# Mutating a minibinder against CDP-paratose 2-epimerase

The starting design is a 63-residue, three-helix minibinder set against a Chloroflexota CDP-paratose 2-epimerase, possibly just one domain of it. All structures and outcomes here are a model's predictions, unverified by experiment.

Target sequence: MNIEITRKKNNLYRLHDKTIVNASVDDTFNFFSSADNLNFITPPWLRFNIETPRPITMKKNTIIDYKLKLHMISVRWRSLIELWDPPNSFVDKQLIGPYNHWRHLHKIIRLSDKETVVEDIVDYRIPFGFLGRAINYFYVKKDLVKIFSYRKNQIVSYFNN

Starting binder: DDALFAEAEAHLSPRQLRKYRRIKRRAERAARENPNGDGGLSPEERVRRRLIVAMMYLWNLDR

Computed backbone of the complex, before any changes:
Amino acid sequence: MNIEITRKKNNLYRLHDKTIVNASVDDTFNFFSSADNLNFITPPWLRFNIETPRPITMKKNTIIDYKLKLHMISVRWRSLIELWDPPNSFVDKQLIGPYNHWRHLHKIIRLSDKETVVEDIVDYRIPFGFLGRAINYFYVKKDLVKIFSYRKNQIVSYFNN
Amino acid sequence: DDALFAEAEAHLSPRQLRKYRRIKRRAERAARENPNGDGGLSPEERVRRRLIVAMMYLWNLDR
Repeated sequence: MNIEITRKKNNLYRLHDKTIVNASVDDTFNFFSSADNLNFITPPWLRFNIETPRPITMKKNTIIDYKLKLHMISVRWRSLIELWDPPNSFVDKQLIGPYNHWRHLHKIIRLSDKETVVEDIVDYRIPFGFLGRAINYFYVKKDLVKIFSYRKNQIVSYFNN
Repeated sequence: DDALFAEAEAHLSPRQLRKYRRIKRRAERAARENPNGDGGLSPEERVRRRLIVAMMYLWNLDR
């Protein structure tokens, strides 16, 4: 499935992607519960660095602080785990970062004992109101496709050998 | 495209704009010093992408 970005109400955009992995639902969900695996699926050019002291216990209301570089700009990002529902789903939401709004729903859906769908649904909004439409079209959409394409490739590589 | 940046810059406070202008000067200098950088991206495109991120981030830090 190709990564799709569609426009919703109030200049909210939705990124939607599905990835099939050769693993059980439980193994797939457990992959995402590890901070090291988050680092593995994040593009290296973002220089992703988790600042929250380890160990990190993933659960509802966990806060994760990290830094990354977006086009050479150091950006502080604070995420809230809004939902933690193993083995089915979790949600991270931006509390501090470059977006007006960012909410990432991860769904882990059983296809069989050995096949699982990882579904990514990101709702995001860019600051500056109506200018955000142009900023999304020319810049942000392209960056997100690159980031989530890398993420998809790393997830497939990890599970599908 | 200049109109998009001029309008977005107008949303920045004087403090944010001072930081933004410093970032802009550094980005333009880096692009001149490495005109064949990031495969496929022109120096202008690299500057524009950096400035978009700078504006988005600076705007949200004060909210």

Helix 3 makes most of the contacts, running from the target's Tyr139 and Asp143, past its Leu70 to Ile73 stretch, to its Gly97 to Tyr99 loop. Helix 1 lies against the target's Phe128, Leu131 and Ile135. Below, residues belong to the binder unless marked as the target's.

## p.Asp1Leu/p.Asn60Leu

The predicted affinity annotation for p.Asp1Leu/p.Asn60Leu is a large decline from the running best, here the starting design. Asp1 hydrogen-bonds to target Tyr139, and Asn60 in helix 3 to the backbone of target Gly97, Pro98 and Tyr99. Leucine side chains cannot form such bonds, but the mutant has no reliable placement, so neither loss can be singled out.

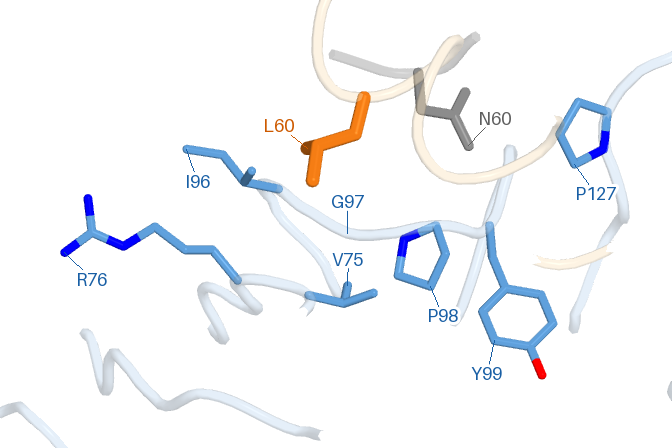
Position 60 in p.Asn60Leu near target Gly97, Pro98 and Tyr99, with the old side chain gray, the new one orange and target residues blue. Only one of the repeated predictions is pictured each time, with dashes for its possible hydrogen bonds; the description keeps to bonds found in a majority of the models.

## p.Glu7Phe

Following p.Glu7Phe, predicted binding is reduced. Glu7 in helix 1 rests on target Leu131, and phenylalanine also reaches target Phe128. However, Leu4 leaves target Leu131 and Ala134, and Asp1 loses its hydrogen bond, suggesting that the bulky ring unsettles the start of the helix.

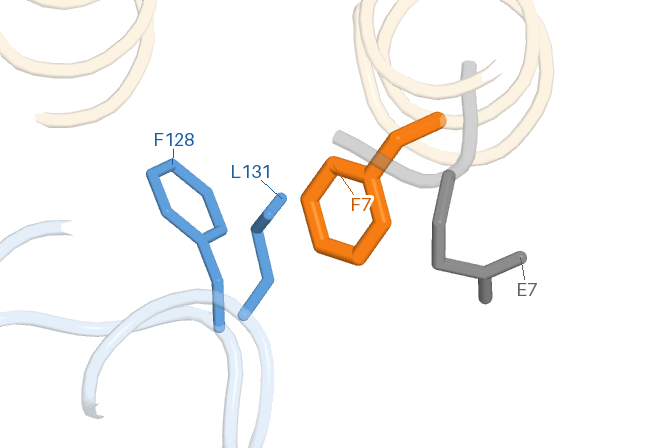
The p.Glu7Phe mutation beside target Phe128 and Leu131.

## p.Asp1Glu/p.Glu45Gln

Once p.Asp1Glu/p.Glu45Gln is adopted, the binder is expected to hold the target more loosely. The longer Glu1 keeps the hydrogen bond to target Tyr139 and leans against it, while position 45 gives up a faint contact with that tyrosine. Elsewhere, Tyr57 leaves target Pro98, and Arg49 swaps one like-charged neighbor, target Lys142, for another, Lys146. No single cause stands out.

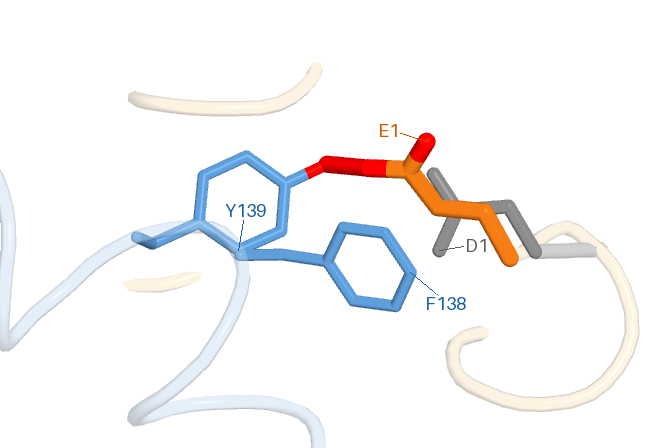
The p.Asp1Glu mutation with target Phe138 and Tyr139.

## p.Asp1Met/p.Ala8Val/p.Arg50Thr

Should p.Asp1Met/p.Ala8Val/p.Arg50Thr be made, recognition of the target is predicted to improve. Met1 trades a hydrogen bond for contact with the target's aromatic Phe138 and Tyr139. Val8 fills space against target Phe128 and Leu131 that alanine only grazes. In helix 3, Thr50 hydrogen-bonds to the backbone of target Met72 instead of His71, staying against Met72 and Ile73. Better nonpolar coverage is a plausible reason, though credit cannot be divided. This mutant becomes the running best.

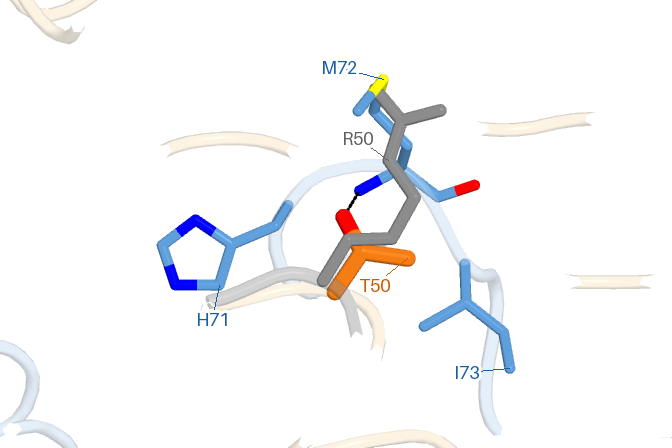
The p.Arg50Thr mutation alongside target His71, Met72 and Ile73.

## p.Ile52Leu/p.Met56Leu

Predicted binding after p.Ile52Leu/p.Met56Leu is far worse than that of the running best. Leu52 keeps isoleucine's partners, target Ile135 and Tyr139. Met56, however, reaches among target Pro98, Tyr99, Ile126, Pro127 and Val140, whereas Leu56 meets only Pro127 and Phe128. The shorter, branched chain probably cannot fill this pocket, although the mutation is not tested alone.

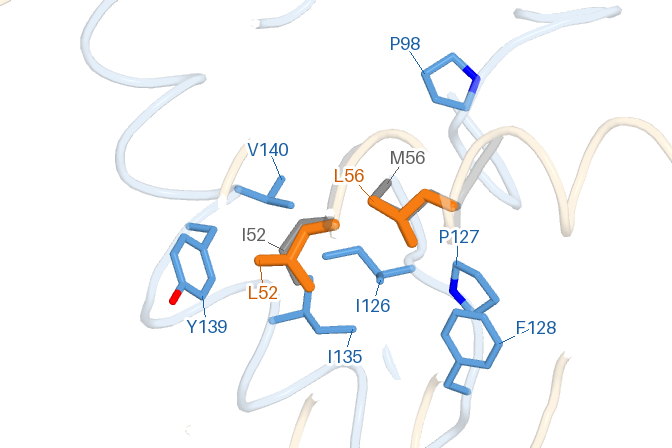
The p.Ile52Leu/p.Met56Leu pair among target Pro98, Ile126, Pro127, Ile135 and Tyr139.

## p.Leu4Val/p.Arg48Ile/p.Tyr57Ser

Against the target, p.Leu4Val/p.Arg48Ile/p.Tyr57Ser is predicted to perform worse than the running best. Val4 no longer reaches target Ala134, while Ile48 preserves contact with target Tyr139. Tyr57 covers target Val75, Arg76, Gly97 and Pro98 and hydrogen-bonds to the Arg76 backbone. Serine only skims this surface, making the missing ring the likeliest cost.

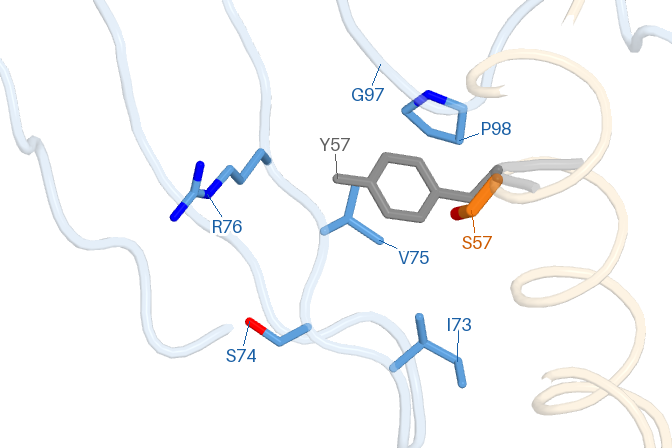
The p.Tyr57Ser mutation facing target Val75, Arg76, Gly97 and Pro98.

## p.Glu7Val/p.Thr50Asn/p.Ala54Trp

For p.Glu7Val/p.Thr50Asn/p.Ala54Trp, the computed affinity annotation is a steep decline from the running best. Beforehand, Glu7 touches target Leu131, Thr50 bonds to the target's Met72 backbone, and Ala54 lies just off target Ile73. The mutant cannot be placed with confidence. Crowding by tryptophan is conceivable, but there are no dependable contacts to show it.

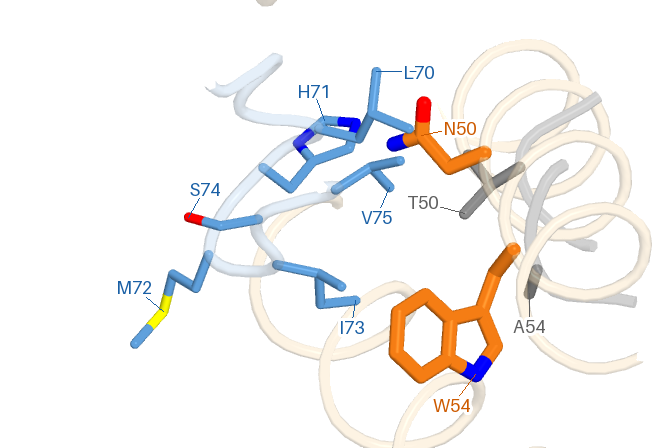
The p.Thr50Asn/p.Ala54Trp mutations along target Leu70 to Val75.

## p.Arg49His

Following p.Arg49His, modelled binding is enhanced. Arg49 in helix 3 forms a salt bridge with target Asp143 and bonds to the target's Tyr139 backbone, but sits near the positive target Lys142. Histidine hydrogen-bonds to target His71 and Asp143 and stays against His71 and Tyr139. Being mostly neutral, it probably satisfies these polar partners without the repulsion. The mutation is carried forward.

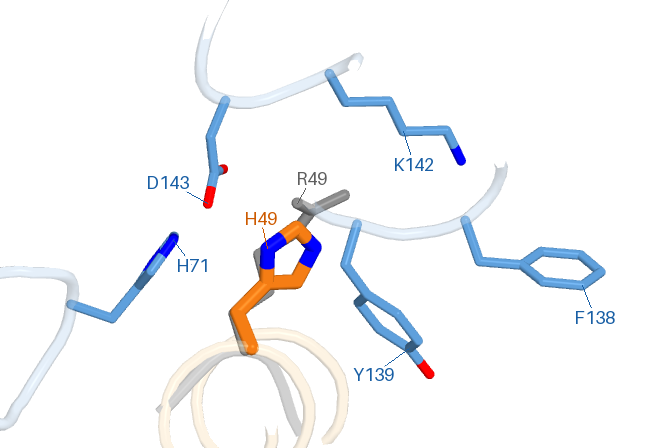
The p.Arg49His mutation amid target His71, Tyr139, Lys142 and Asp143.

## p.His11Phe/p.His49Arg/p.Thr50Ile

With p.His11Phe/p.His49Arg/p.Thr50Ile in place, the binder is expected to bind much more loosely. Phe11 in helix 1 adds target Leu131 to histidine's contact with Phe128. Arg49 forfeits the hydrogen bonds to target His71 and Asp143 and approaches the like-charged target Lys146. Ile50 still fits against target Met72 but lacks a hydroxyl to bond to its backbone. These polar losses probably outweigh the added packing.

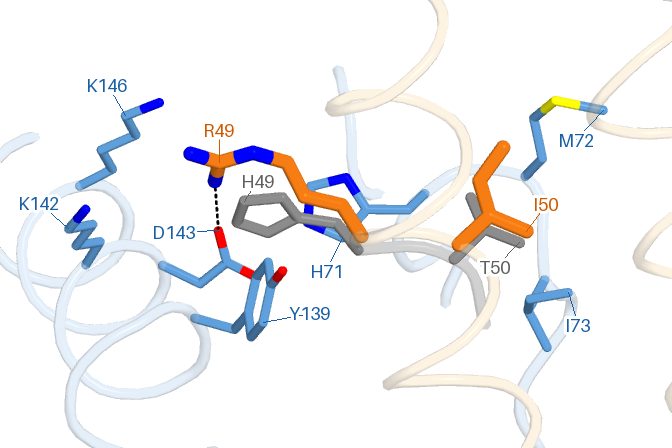
The p.His49Arg/p.Thr50Ile mutations near target His71, Met72, Asp143 and Lys146.

## p.Glu7His/p.Ala31Ser/p.Leu41Tyr

If p.Glu7His/p.Ala31Ser/p.Leu41Tyr is made, predicted recognition continues essentially unaltered. His7 retains contact with target Leu131, and Ser31 in helix 2 loses a marginal one with target Met72. In the following loop, Tyr41 lies against target His71, Lys142 and Lys146 and hydrogen-bonds to Asp143, where leucine hardly engages. The contacts do not explain why this brings no gain, and the running best stays.

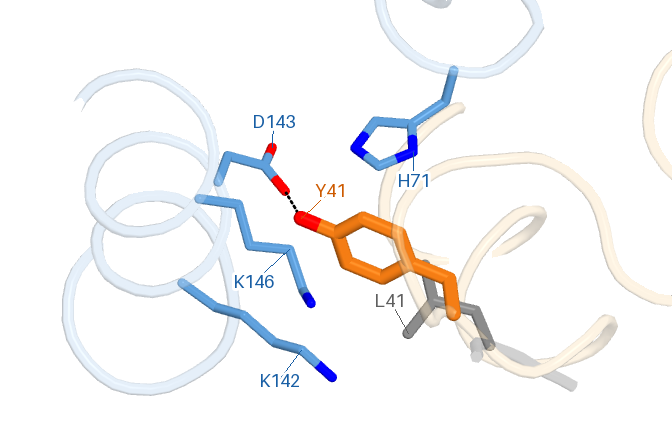
The p.Leu41Tyr mutation with target His71, Lys142, Asp143 and Lys146.

## p.Ile23His/p.Val47Ile/p.Met55Gln

Computed binding after p.Ile23His/p.Val47Ile/p.Met55Gln falls far below that of the running best. His23 in helix 2 and Gln55 in helix 3 keep their respective partners, target Ile73 and Phe128, while position 47 loses a faint touch on target Met72. Val8 also leaves target Leu131. Such modest changes hardly explain the drop, though polar groups may suit these greasy partners poorly.

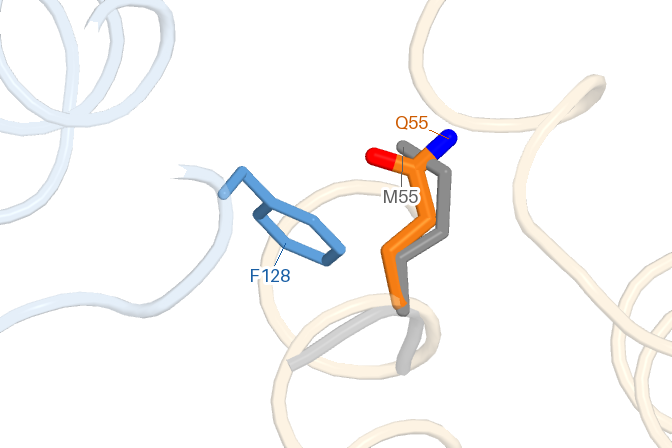
The p.Met55Gln mutation next to target Phe128.

## p.Ala30Arg

Against the target, p.Ala30Arg is predicted to perform on par with the running best. Ala30 in helix 2 only brushes target Met72, whereas arginine hydrogen-bonds to its backbone. Ordering a long, flexible side chain may cost what the bond returns, and the mutation is not kept.

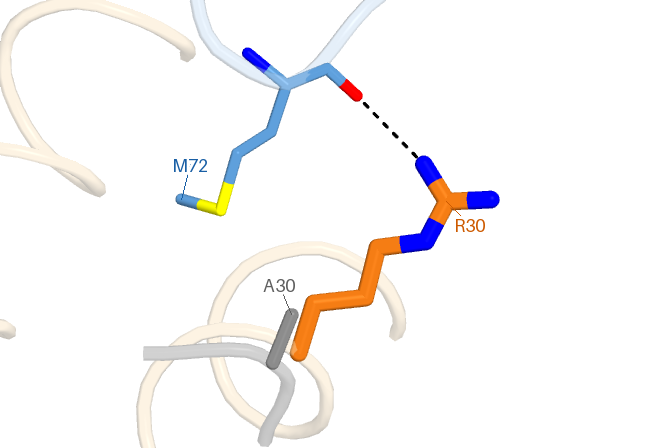
The p.Ala30Arg mutation beside target Met72.

## p.His11Phe

The predicted affinity annotation for p.His11Phe alone is no real departure from the running best, which is retained. Both rings rest on target Phe128, and phenylalanine's extra reach to target Leu131 seems to add little. This points to positions 49 and 50 as the source of the loss in the earlier mutant containing Phe11.

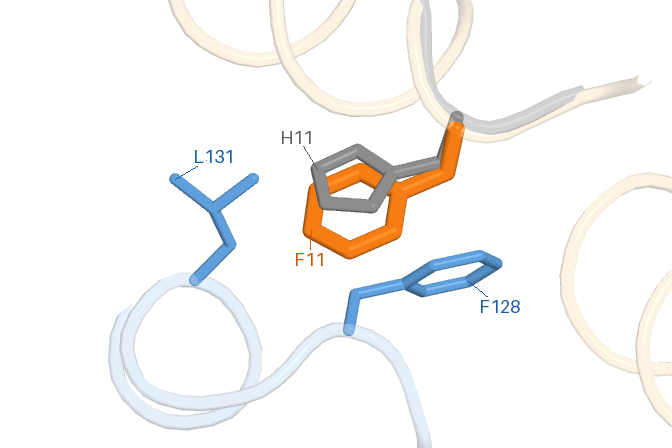
The p.His11Phe mutation with target Phe128 and Leu131.

## p.Ala30Ile/p.Ala31Asp/p.Asn60Gln

Following p.Ala30Ile/p.Ala31Asp/p.Asn60Gln, predicted binding is sharply reduced. Both alanines graze target Met72; Ile30 now presses on it and target His71, which Asp31 just brushes. Gln60 touches target Pro127 and keeps the backbone bond to Pro98, but loses that to Tyr99. Thr50 also loses its hydrogen bond. Glutamine may be too long for this loop, though the helix 2 mutations could share the blame.

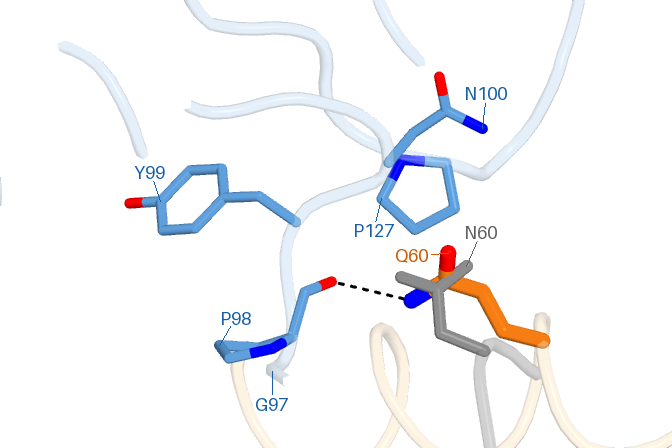
The p.Asn60Gln mutation by target Pro98, Tyr99 and Pro127.

## p.Ala54Val

Once p.Ala54Val is adopted, the modelled binder grips the target more loosely. Alanine sits lightly beside target Ile73, whereas valine meets target Leu70 and the whole binder shifts. Leu4 leaves target Leu131, and His11 moves from target Phe128 to Phe130. There appears to be little spare room here, consistent with the earlier Trp54 mutant.

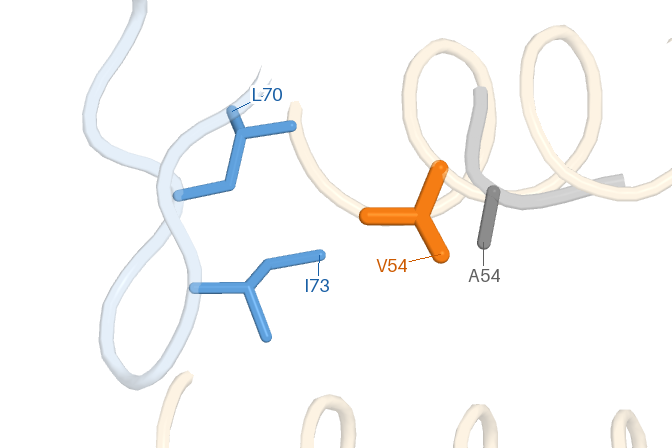
The p.Ala54Val mutation near target Leu70 and Ile73.

## p.Arg48Gly/p.Val53Thr

Should p.Arg48Gly/p.Val53Thr be made, recognition is expected to improve. Gly48 gives up most of arginine's contact with target Tyr139, while Thr53, shaped like valine, stays against target Leu70 and Ile73. Ala30 and Ala54 settle onto target Met72 and Ile73, respectively. Helix 3 may seat more snugly, but the contacts offer no clear explanation. Both mutations join the running best.

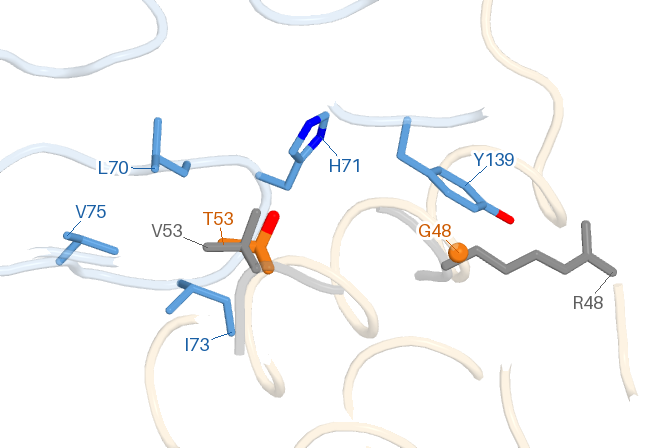
The p.Arg48Gly/p.Val53Thr pair with target Leu70, Ile73 and Tyr139.

## p.Leu4Tyr/p.Arg63Asn

Predicted binding after p.Leu4Tyr/p.Arg63Asn is much worse than that of the running best. Tyr4 adds target Leu131 to leucine's contact with Ala134, and the terminal Asn63 loses arginine's fleeting contact with target Tyr99 and Asn100. These changes do not account for so large a decline.

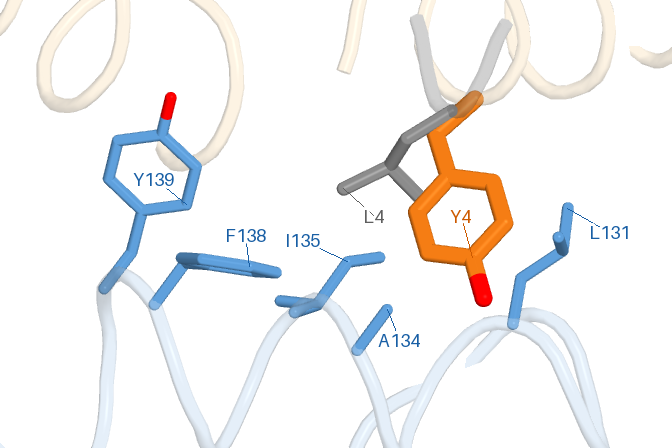
The p.Leu4Tyr mutation near target Leu131, Ala134 and Ile135.

## The final design and what the target wants

The best design overall is p.Asp1Met/p.Ala8Val/p.Arg48Gly/p.Arg49His/p.Arg50Thr/p.Val53Thr, predicted to bind far better than the start, with a confidently modelled interface.

Final binder: MDALFAEVEAHLSPRQLRKYRRIKRRAERAARENPNGDGGLSPEERVGHTLITAMMYLWNLDR

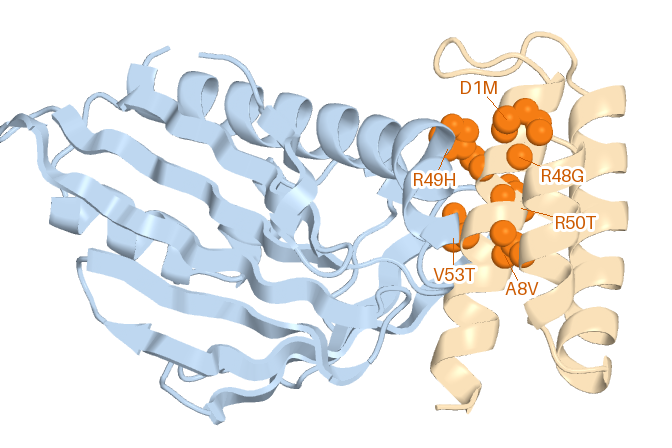
The final complex, with the target pale blue, the binder pale orange and side chains that differ from the start as orange spheres.

The predictions favor an interface carried by helix 3, with nonpolar Ile52, Met55 and Trp59 covering the target's Ile135, Tyr139 and Phe128, flexible Met56 in the pocket by its Ile126, and aromatic Tyr57 across its Val75 and Pro98. They also favor compact hydrogen-bonding side chains: His49 for target His71 and Asp143, Thr50 for the target's Met72 backbone, and Asn60 for its Gly97 to Tyr99 loop. At the N-terminal end, Met1, Leu4 and Val8 supply moderate nonpolar bulk. Apart from His49, these preferences rest on combined mutations or modelled contacts.

The clearest things to avoid are positive charge at position 49, near the target's lysines, side chains larger than alanine at 54, and phenylalanine at 7. Extra contacts at positions 11, 30 and 41 bring no predicted gain, so preserving the fit of helix 3 appears to matter more than enlarging the interface.